Side-chain replacements in an antibody Fv modelled against a Veillonella eL8-family protein

The antibody Fv covered a largely helical surface of its target, a ribosomal protein eL8/eL30/eS12/Gadd45 domain-containing protein from Veillonella. Lysines and arginines gave this surface much positive charge, and among them lay a methionine, a proline and other nonpolar residues. Every structure and outcome described here was computed, and none rests on a binding measurement.

Target sequence: MEIEVLTSAKKTIGAKQTSKAIMRGEVQMVFVANNSDDRVVLPILELCEKHAVPVNQEHSMEELGKAGKIKVKAAAIGVLR

Starting Fv: VH: QVQLLESGGGLVQPGRSLRLSCAASGFTISVYGMHWVRQPPGKGLEWVSGSSADGSDTVYADSVKGRFTISRDSAKNSLHLQMNSLRVEDTALYYCAKDFLGAVGDDDFGAPFEIWGQGTMVTVSS VL: AIRMTQSPSSLSASVGDRVTITCRASQSIDDELNWYQQKPGKAPNLLIYAASTLESGVPSRFSGSGSGTDFTLTISSLQPEDFATYYCQQSDGKPVTFGGGTKVEIK

Predicted complex (target, then binder):
């Protein structure tokens, strides 16, 4: 899934919202920033593995923030079903 | 092979102190919320204290506030509970637990407790 | 603190029975309700989180439901290995709180 889908997709913004949505089984894919702090990224990656959620880690926090149309950088974005 | 191993329990008189330790292996505690949960013999579970991943937010049950201090040692990959002014009602098996959530801000713990240790027994009696 | 009221405190049932345990929160916790199973002499194990999501390795006879203040754990067909005490736990607010537990005994 390419980053361009984030413009129009239903999505979660940020690590906490994304993590909770994964726990609910609501997420089809996660974008994780490639330049975020390991303390933010590693729990999300574990949770994605636990729930068999595909991960794209090709983009920076700035790129994800821009694609998600938010004013701030984002460490993670979850694409909702 | 994720594990939590508690230690430091024992028999102590009221008013004394104990320091509990919880050694983590298979994961880095600095990226997860960590908790102490106790269970008096034959009774239910009671949450004691929790610490956010970066240690910046700590919360205590009212029954232990001012007497117990939760802390982390990132270098040893361990969680600790300093228990001062112990009372008979503090007698319990003390569990260490890891939650799902990582460092996502000041209020980033309170997720499910994914991994538990075996517990260390604290007995407070005269 | 958010009070969790769990009922019943104990029950006896036969193998194959449908068992229902309830948990009520003193204020809305949305779906931030978790269930644990504890067998005698063992640490608790996570069973269900986010009200209804099964933890890995948990048999499909276990299910959770509810949102807001009222939550239910159901065992659709009780097995001998399900003899345990079950705890609910809210993870919405600080401090974290547990229900009083439900001891399930096999007749």
């Amino acid at each position: 899934m390419e980053i361009e889908v984030l413009t129009s997709a239903k999505k979660t913004i940020g690590a906490k919202q994304t993590s909770k949505a994964i726990m609910r089984g609501e997420v089809q894919m996660v974008f994780v920033a490639n330049n975020s702090d390991d303390r933010v990224v590693l729990p999300i990656l574990e949770l994605c593995e636990k729930h068999a959620v595909p991960v794209n880690q090709e983009h920076s926090m700035e790129e994800l923030g821009k694609a998600g149309k938010i004013k701030v950088k984002a460490a993670a974005i979850g694409v909702l079903r | 092979q994720v594990q939590l191993l508690e230690s430091g329990g024992g028999l102590v008189q009221p008013g004394r102190s104990l320091r509990l330790s919880c050694a983590a292996s298979g994961f880095t505690i600095s990226v997860y919320g960590m908790h102490w949960v106790r269970q008096p013999p034959g009774k239910g579970l009671e949450w004691v204290s929790g610490s956010s991943a970066d240690g910046s937010d700590t919360v205590y049950a009212d029954s232990v506030k001012g007497r117990f201090t939760i802390s982390r040692d990132s270098a040893k990959n361990s969680l600790h509970l300093q228990m001062n002014s112990l009372r008979v009602e503090d007698t319990a098996l003390y569990y260490c637990a890891k939650d799902f959530l990582g460092a996502v801000g000041d209020d980033d713990f309170g997720a499910p407790f994914e991994i538990w240790g075996q517990g260390t027994m604290v007995t407070v009696s005269s | 603190a958010i009070r969790m009221t769990q009922s019943p405190s104990s029950l006896s049932a036969s193998v194959g029975d449908r068992v229902t345990i309830t948990c009520r929160a003193s204020q809305s916790i949305d779906d931030e309700l978790n269930w644990y199973q504890q067998k005698p002499g063992k640490a608790p194990n996570l069973l269900i989180y986010a009200a209804s999501t099964l933890e890995s390795g948990v048999p499909s006879r276990f299910s959770g439901s509810g949102s807001g203040t009222d939550f239910t754990l159901t065992i659709s067909s009780l097995q001998p290995e399900d003899f345990a005490t079950y705890y609910c736990q809210q993870s919405d607010g600080k401090p974290v709180t547990f229900g009083g537990g439900t001891k399930v005994e096999i007749k």

Residues are numbered sequentially along each chain, rather than by an antibody convention. Fv residues are labelled VH or VL, and unlabelled contact partners belong to the target.

In the starting model, VH Val31 and Tyr32 lay against target Pro43, while CDR-H3 stretched from Ala15 and Lys16 to Met23, Leu47 and Lys50. VL Asp31, Glu32 and Glu55 formed salt bridges with Arg24, Lys20 and Lys50, respectively, and VL Tyr49 and Thr53 met Met23. Each mutant was built on and compared with the template, the best design up to that point, which was initially the starting Fv.

The mutant combining VH Ser30 to Lys with VH Tyr32 to Phe was predicted to bind about as tightly as the template. In CDR-H1, lysine only grazed Arg39, as serine had. Phenylalanine lacked the hydroxyl for the hydrogen bond to Glu46, but its ring rested against both Pro43 and Glu46. That bond therefore seemed dispensable in this pairing. Neither replacement was kept.

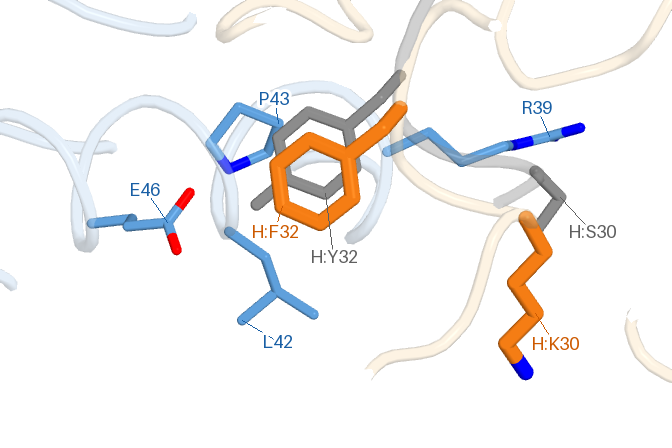
VH Ser30 to Lys and Tyr32 to Phe near target Arg39, Leu42, Pro43 and Glu46, with old side chains gray, new ones orange and target residues blue. Here and below, any dashes link polar atoms that lie close in one sampled model; some don't hold up in repeat predictions, and the text doesn't count them.

Replacing VH Phe100 with Trp led to much weaker predicted binding. The phenylalanine, in CDR-H3, had nestled against Met23, Leu47 and Lys50, whereas the mutant could not be placed reliably on the target. The larger, rigid indole may have been too bulky for that space.

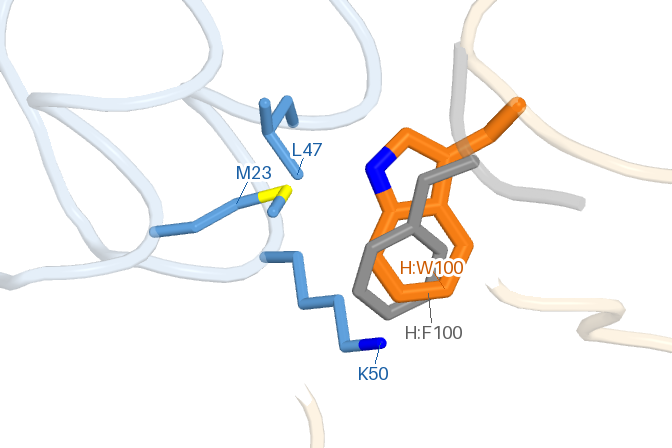
VH Phe100 to Trp beside target Met23, Leu47 and Lys50.

With VH Phe100 to Val and VL Glu55 to Phe, the Fv was predicted to bind far more weakly. No dependable complex emerged. Short, branched valine might not reach the surface that Phe100 had covered, and phenylalanine in CDR-L2 could not reproduce the salt bridge from VL Glu55 to Lys50. Either change, or both, could have been responsible.

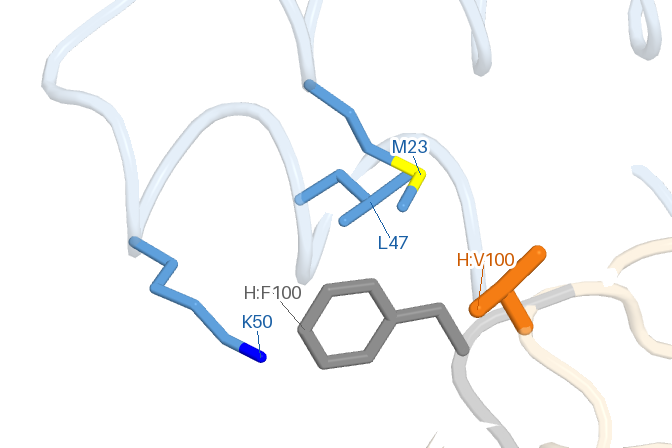
VH Phe100 to Val beside target Met23, Leu47 and Lys50.

VL Asp92 to Asn left predicted binding essentially unchanged. Neither residue at this CDR-L3 position held a persistent contact with the target, which probably explained why the charge mattered little. VL Glu32 no longer packed against Lys20, at no evident cost. The template was retained.

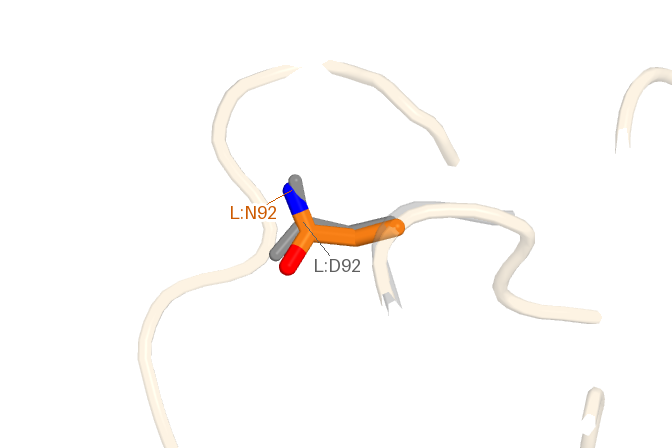
VL Asp92 to Asn, with no target residue near enough to be drawn.

A mutant carrying VH Leu101 to Asp and VH Val104 to Tyr was predicted to bind much more weakly. In the template, Leu101 had brushed Ser19 and Met23, and Val104 had lain against Ala15 and Lys16. The mutant's position was uncertain. A carboxylate near methionine and a large ring in place of valine were both plausible liabilities, but their effects could not be separated.

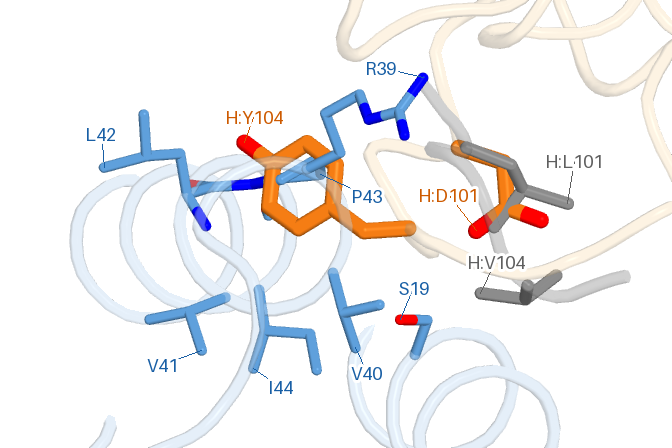
VH Leu101 to Asp and Val104 to Tyr, overlaid on the template's pose, near target Ser19 and the stretch from Arg39 to Ile44.

VL Glu55 to Trp, made alone, sharply weakened predicted binding. Glutamate had paired with Lys50, and the tryptophan mutant had no well-defined binding mode. Both aromatic replacements at this position had thus appeared in poor mutants, suggesting that the site needed the negative charge, lacked room for a ring, or both.

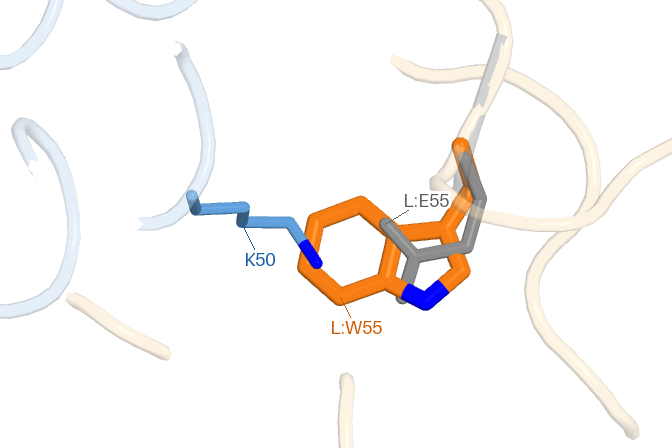
VL Glu55 to Trp, overlaid on the template's pose, beside target Lys50.

When VH Phe100 was replaced with Met, the Fv was predicted to bind far more tightly. Methionine preserved the packing against Met23 and Leu47 but gave up the contact with Lys50, which now formed a salt bridge with VH Glu114. A slender, flexible side chain may have fitted the nonpolar patch while leaving the lysine accessible, a balance that bulky tryptophan or short valine might not offer. This mutant became the template.

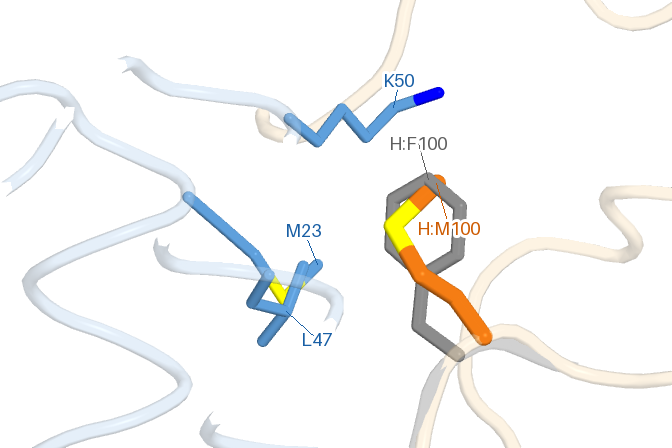
VH Phe100 to Met beside target Met23, Leu47 and Lys50.

The VH Pro112 to Ala mutant was predicted to bind more weakly than this new template. Proline had packed against Met23, whereas alanine made no lasting contact. Neighbouring VH Ala111 moved onto Met23, but the bridge between VH Glu114 and Lys50 disappeared. The proline ring probably helped hold CDR-H3 in shape as well as supplying nonpolar surface.

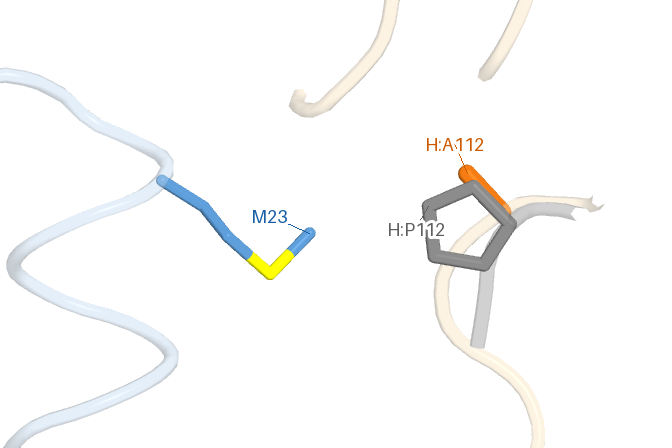
VH Pro112 to Ala beside target Met23.

Predicted binding was far weaker after VH Gly102 was changed to Ile. The glycine had made only a glancing contact with Pro43, and the mutant yielded no trustworthy placement. A branched side chain may have crowded the target helix, or the loop may have required a backbone conformation that glycine adopts more easily.

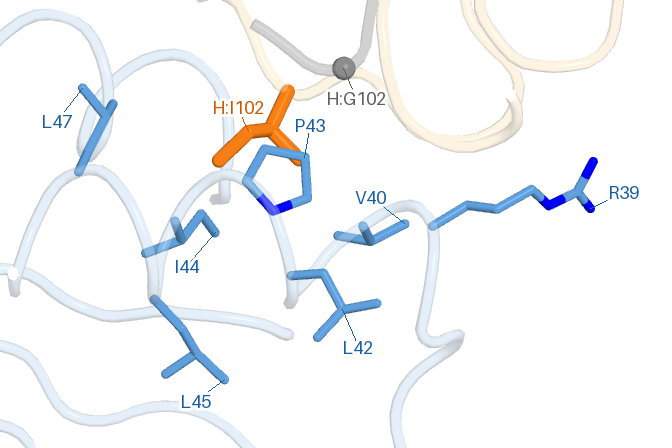
VH Gly102 to Ile, overlaid on the template's pose, near target Arg39, Val40, Pro43, Ile44 and Leu47.

VL Thr53 to Asn also produced a mutant predicted to bind much more weakly. The threonine, in CDR-L2, had hydrogen bonded to the backbone of Met23, and no reliable contacts could be assigned after its replacement. Asparagine can form hydrogen bonds too, so the exact reach and orientation of the threonine hydroxyl probably mattered more than polarity alone.

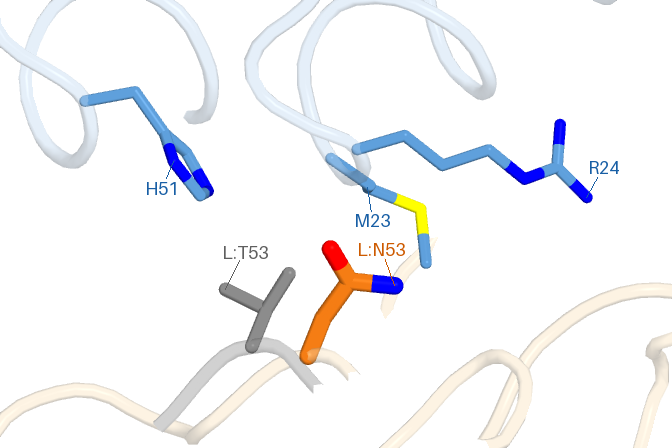
VL Thr53 to Asn near target Met23, Arg24 and His51.

Combining VL Glu32 to Trp with VL Thr53 to Tyr gave far weaker predicted binding. The complex was again poorly defined. Tryptophan removed the charge that had paired with Lys20 in the starting model, and tyrosine carried its hydroxyl much farther out than threonine. The result was consistent with a need for threonine at VL position 53, though it did not isolate either replacement.

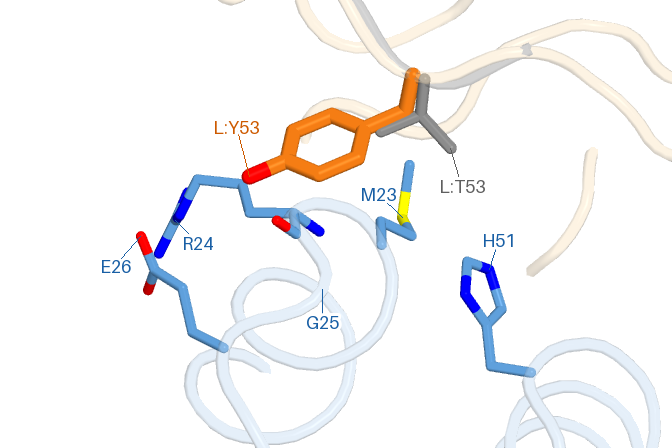
VL Thr53 to Tyr, overlaid on the template's pose, near target Met23, Arg24, Glu26 and His51.

With VH Val31 changed to Asp, the Fv was predicted to bind much more weakly. Valine had packed against Arg39, but aspartate only skimmed Arg39, Leu42 and Pro43 and formed no salt bridge. VH Leu101 also lost its packing on Met23. A new bridge from VH Asp108 to Lys16 and contact between VL Ala50 and Arg24 did not compensate. Despite the nearby arginine, this site appeared to prefer a nonpolar partner.

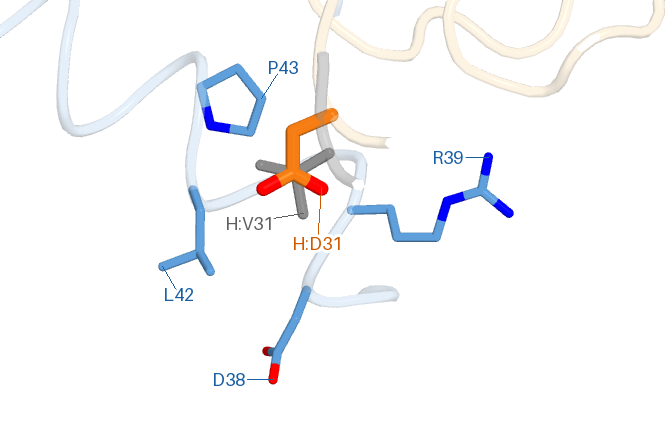
VH Val31 to Asp near target Asp38, Arg39, Leu42 and Pro43.

The pair VH Pro112 to Val and VL Tyr49 to Arg greatly weakened predicted binding. Both original residues had contacted Met23, and the framework tyrosine had also lain against Lys50 and His51, hydrogen bonding to the latter. The mutant had no credible pose. Arginine might have been repelled by Lys50, and valine lacked the backbone constraint of proline, but their separate contributions remained unknown.

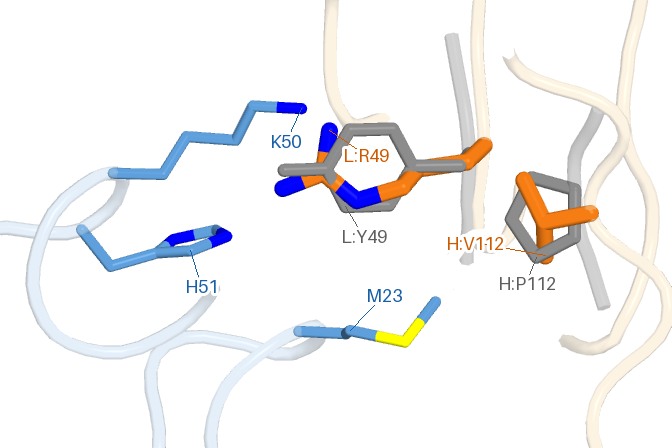
VH Pro112 to Val and VL Tyr49 to Arg near target Met23, Lys50 and His51.

The VL Asp31 to Leu mutant was predicted to bind more tightly. This CDR-L1 residue lost its salt bridge to Arg24 but still packed against it. VL Asp30 took over the bridge and VL Ala50 gained contact with the same arginine, while VH Met100 lost contact with Leu47. Leucine probably suited the hydrocarbon portion of Arg24 once a neighbour could satisfy its charge. The replacement joined VH Met100 in the template.

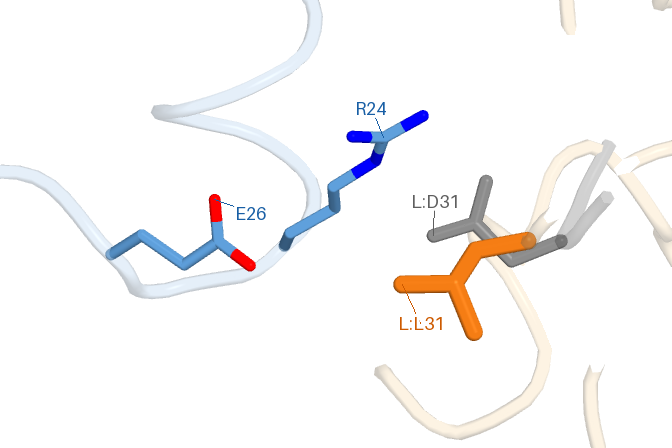
VL Asp31 to Leu near target Arg24 and Glu26.

VL Gly93 to Ser made no appreciable difference to predicted binding. Neither glycine nor serine engaged the target consistently, so the added hydroxyl in CDR-L3 apparently had little to contribute. It was not carried forward.

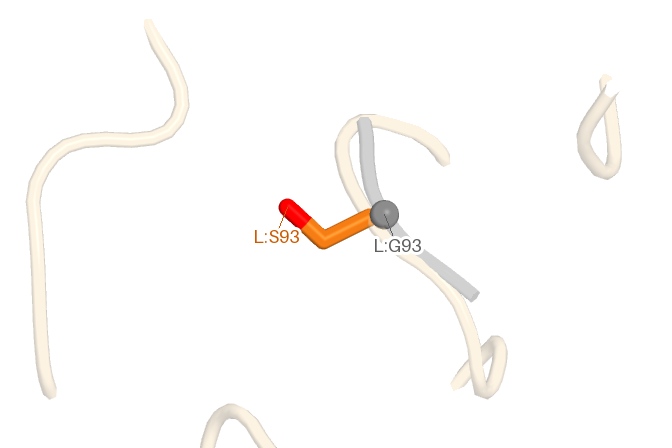
VL Gly93 to Ser, with no target residue close enough to appear.

Together, VH Ala103 to Gly and VH Asp107 to Asn gave tighter predicted binding. Ala103 had only grazed Arg39 and Val40, and glycine made no sustained contact. Asp107, which by then made only marginal contact with Lys16, gave way to an asparagine that packed against Ala15. VH Val104 also gained packing on Arg39. Added flexibility and a neutral amide may have let CDR-H3 settle more closely, though neither replacement could be credited alone. Both entered the template.

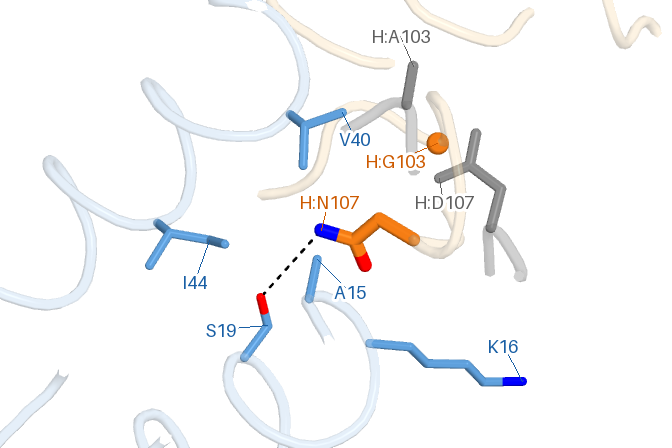
VH Ala103 to Gly and Asp107 to Asn near target Ala15, Lys16, Ser19, Val40 and Ile44.

For VH Val104 to Ile, predicted binding was about the same as for the template. Isoleucine maintained the packing against Arg39 and Val40 and extended to Asp37. An extra carbon next to a carboxylate probably offered little, and valine was retained.

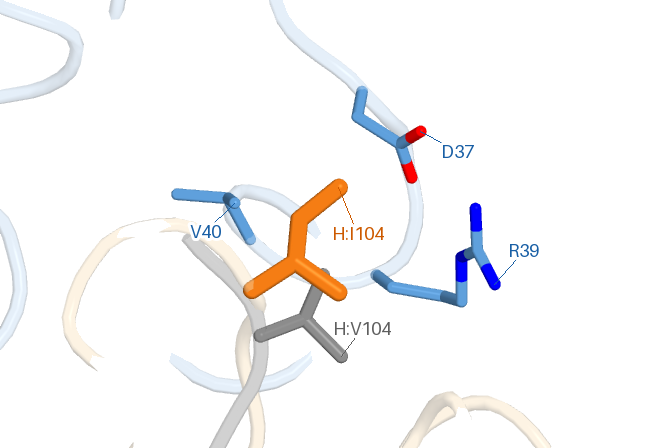
VH Val104 to Ile near target Asp37, Arg39 and Val40.

The best design overall carried VH Phe100 to Met, VH Ala103 to Gly, VH Asp107 to Asn and VL Asp31 to Leu. It was predicted to bind far more tightly than the starting Fv, and its interface was modelled with confidence.

Final Fv: VH: QVQLLESGGGLVQPGRSLRLSCAASGFTISVYGMHWVRQPPGKGLEWVSGSSADGSDTVYADSVKGRFTISRDSAKNSLHLQMNSLRVEDTALYYCAKDMLGGVGDNDFGAPFEIWGQGTMVTVSS VL: AIRMTQSPSSLSASVGDRVTITCRASQSIDLELNWYQQKPGKAPNLLIYAASTLESGVPSRFSGSGSGTDFTLTISSLQPEDFATYYCQQSDGKPVTFGGGTKVEIK

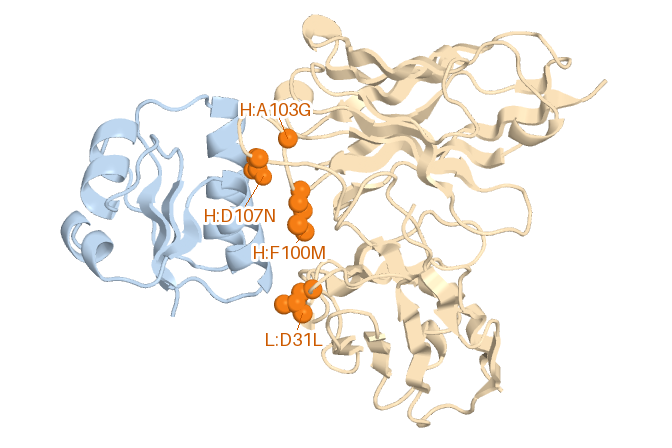
The whole final complex, with the target pale blue, the Fv pale orange and side chains that differ from the start shown as orange spheres.

Overall, the predictions favored nonpolar cover around target Met23, supplied by VH Met100, Leu101 and Pro112 with VL Tyr49 and Ala50. Flexible methionine was the preferred residue tested at VH position 100, and VL Thr53 provided a hydrogen bond to the Met23 backbone. Compact nonpolar residues suited the patch from Arg39 to Pro43, with valine at VH position 31 and valine or isoleucine at 104, alongside an aromatic ring at 32. Glycine was favored at VH position 102, as was the pairing of VH Gly103 with Asn107.

Acidic side chains were favored where they could reach a basic partner: in the final model, VL Glu55 and VH Glu114 paired with Lys50, VH Asp108 with Lys16, and VL Glu32 with Arg24. Proximity to arginine was not sufficient, since nonpolar residues fared better than aspartate at position 31 of both chains. The predictions argued against tryptophan at VH position 100, aromatic rings at VL position 55, a bulky residue at VH position 102, and loss of VH Pro112 or VL Thr53, while the modest changes tested in CDR-L3 offered no gain.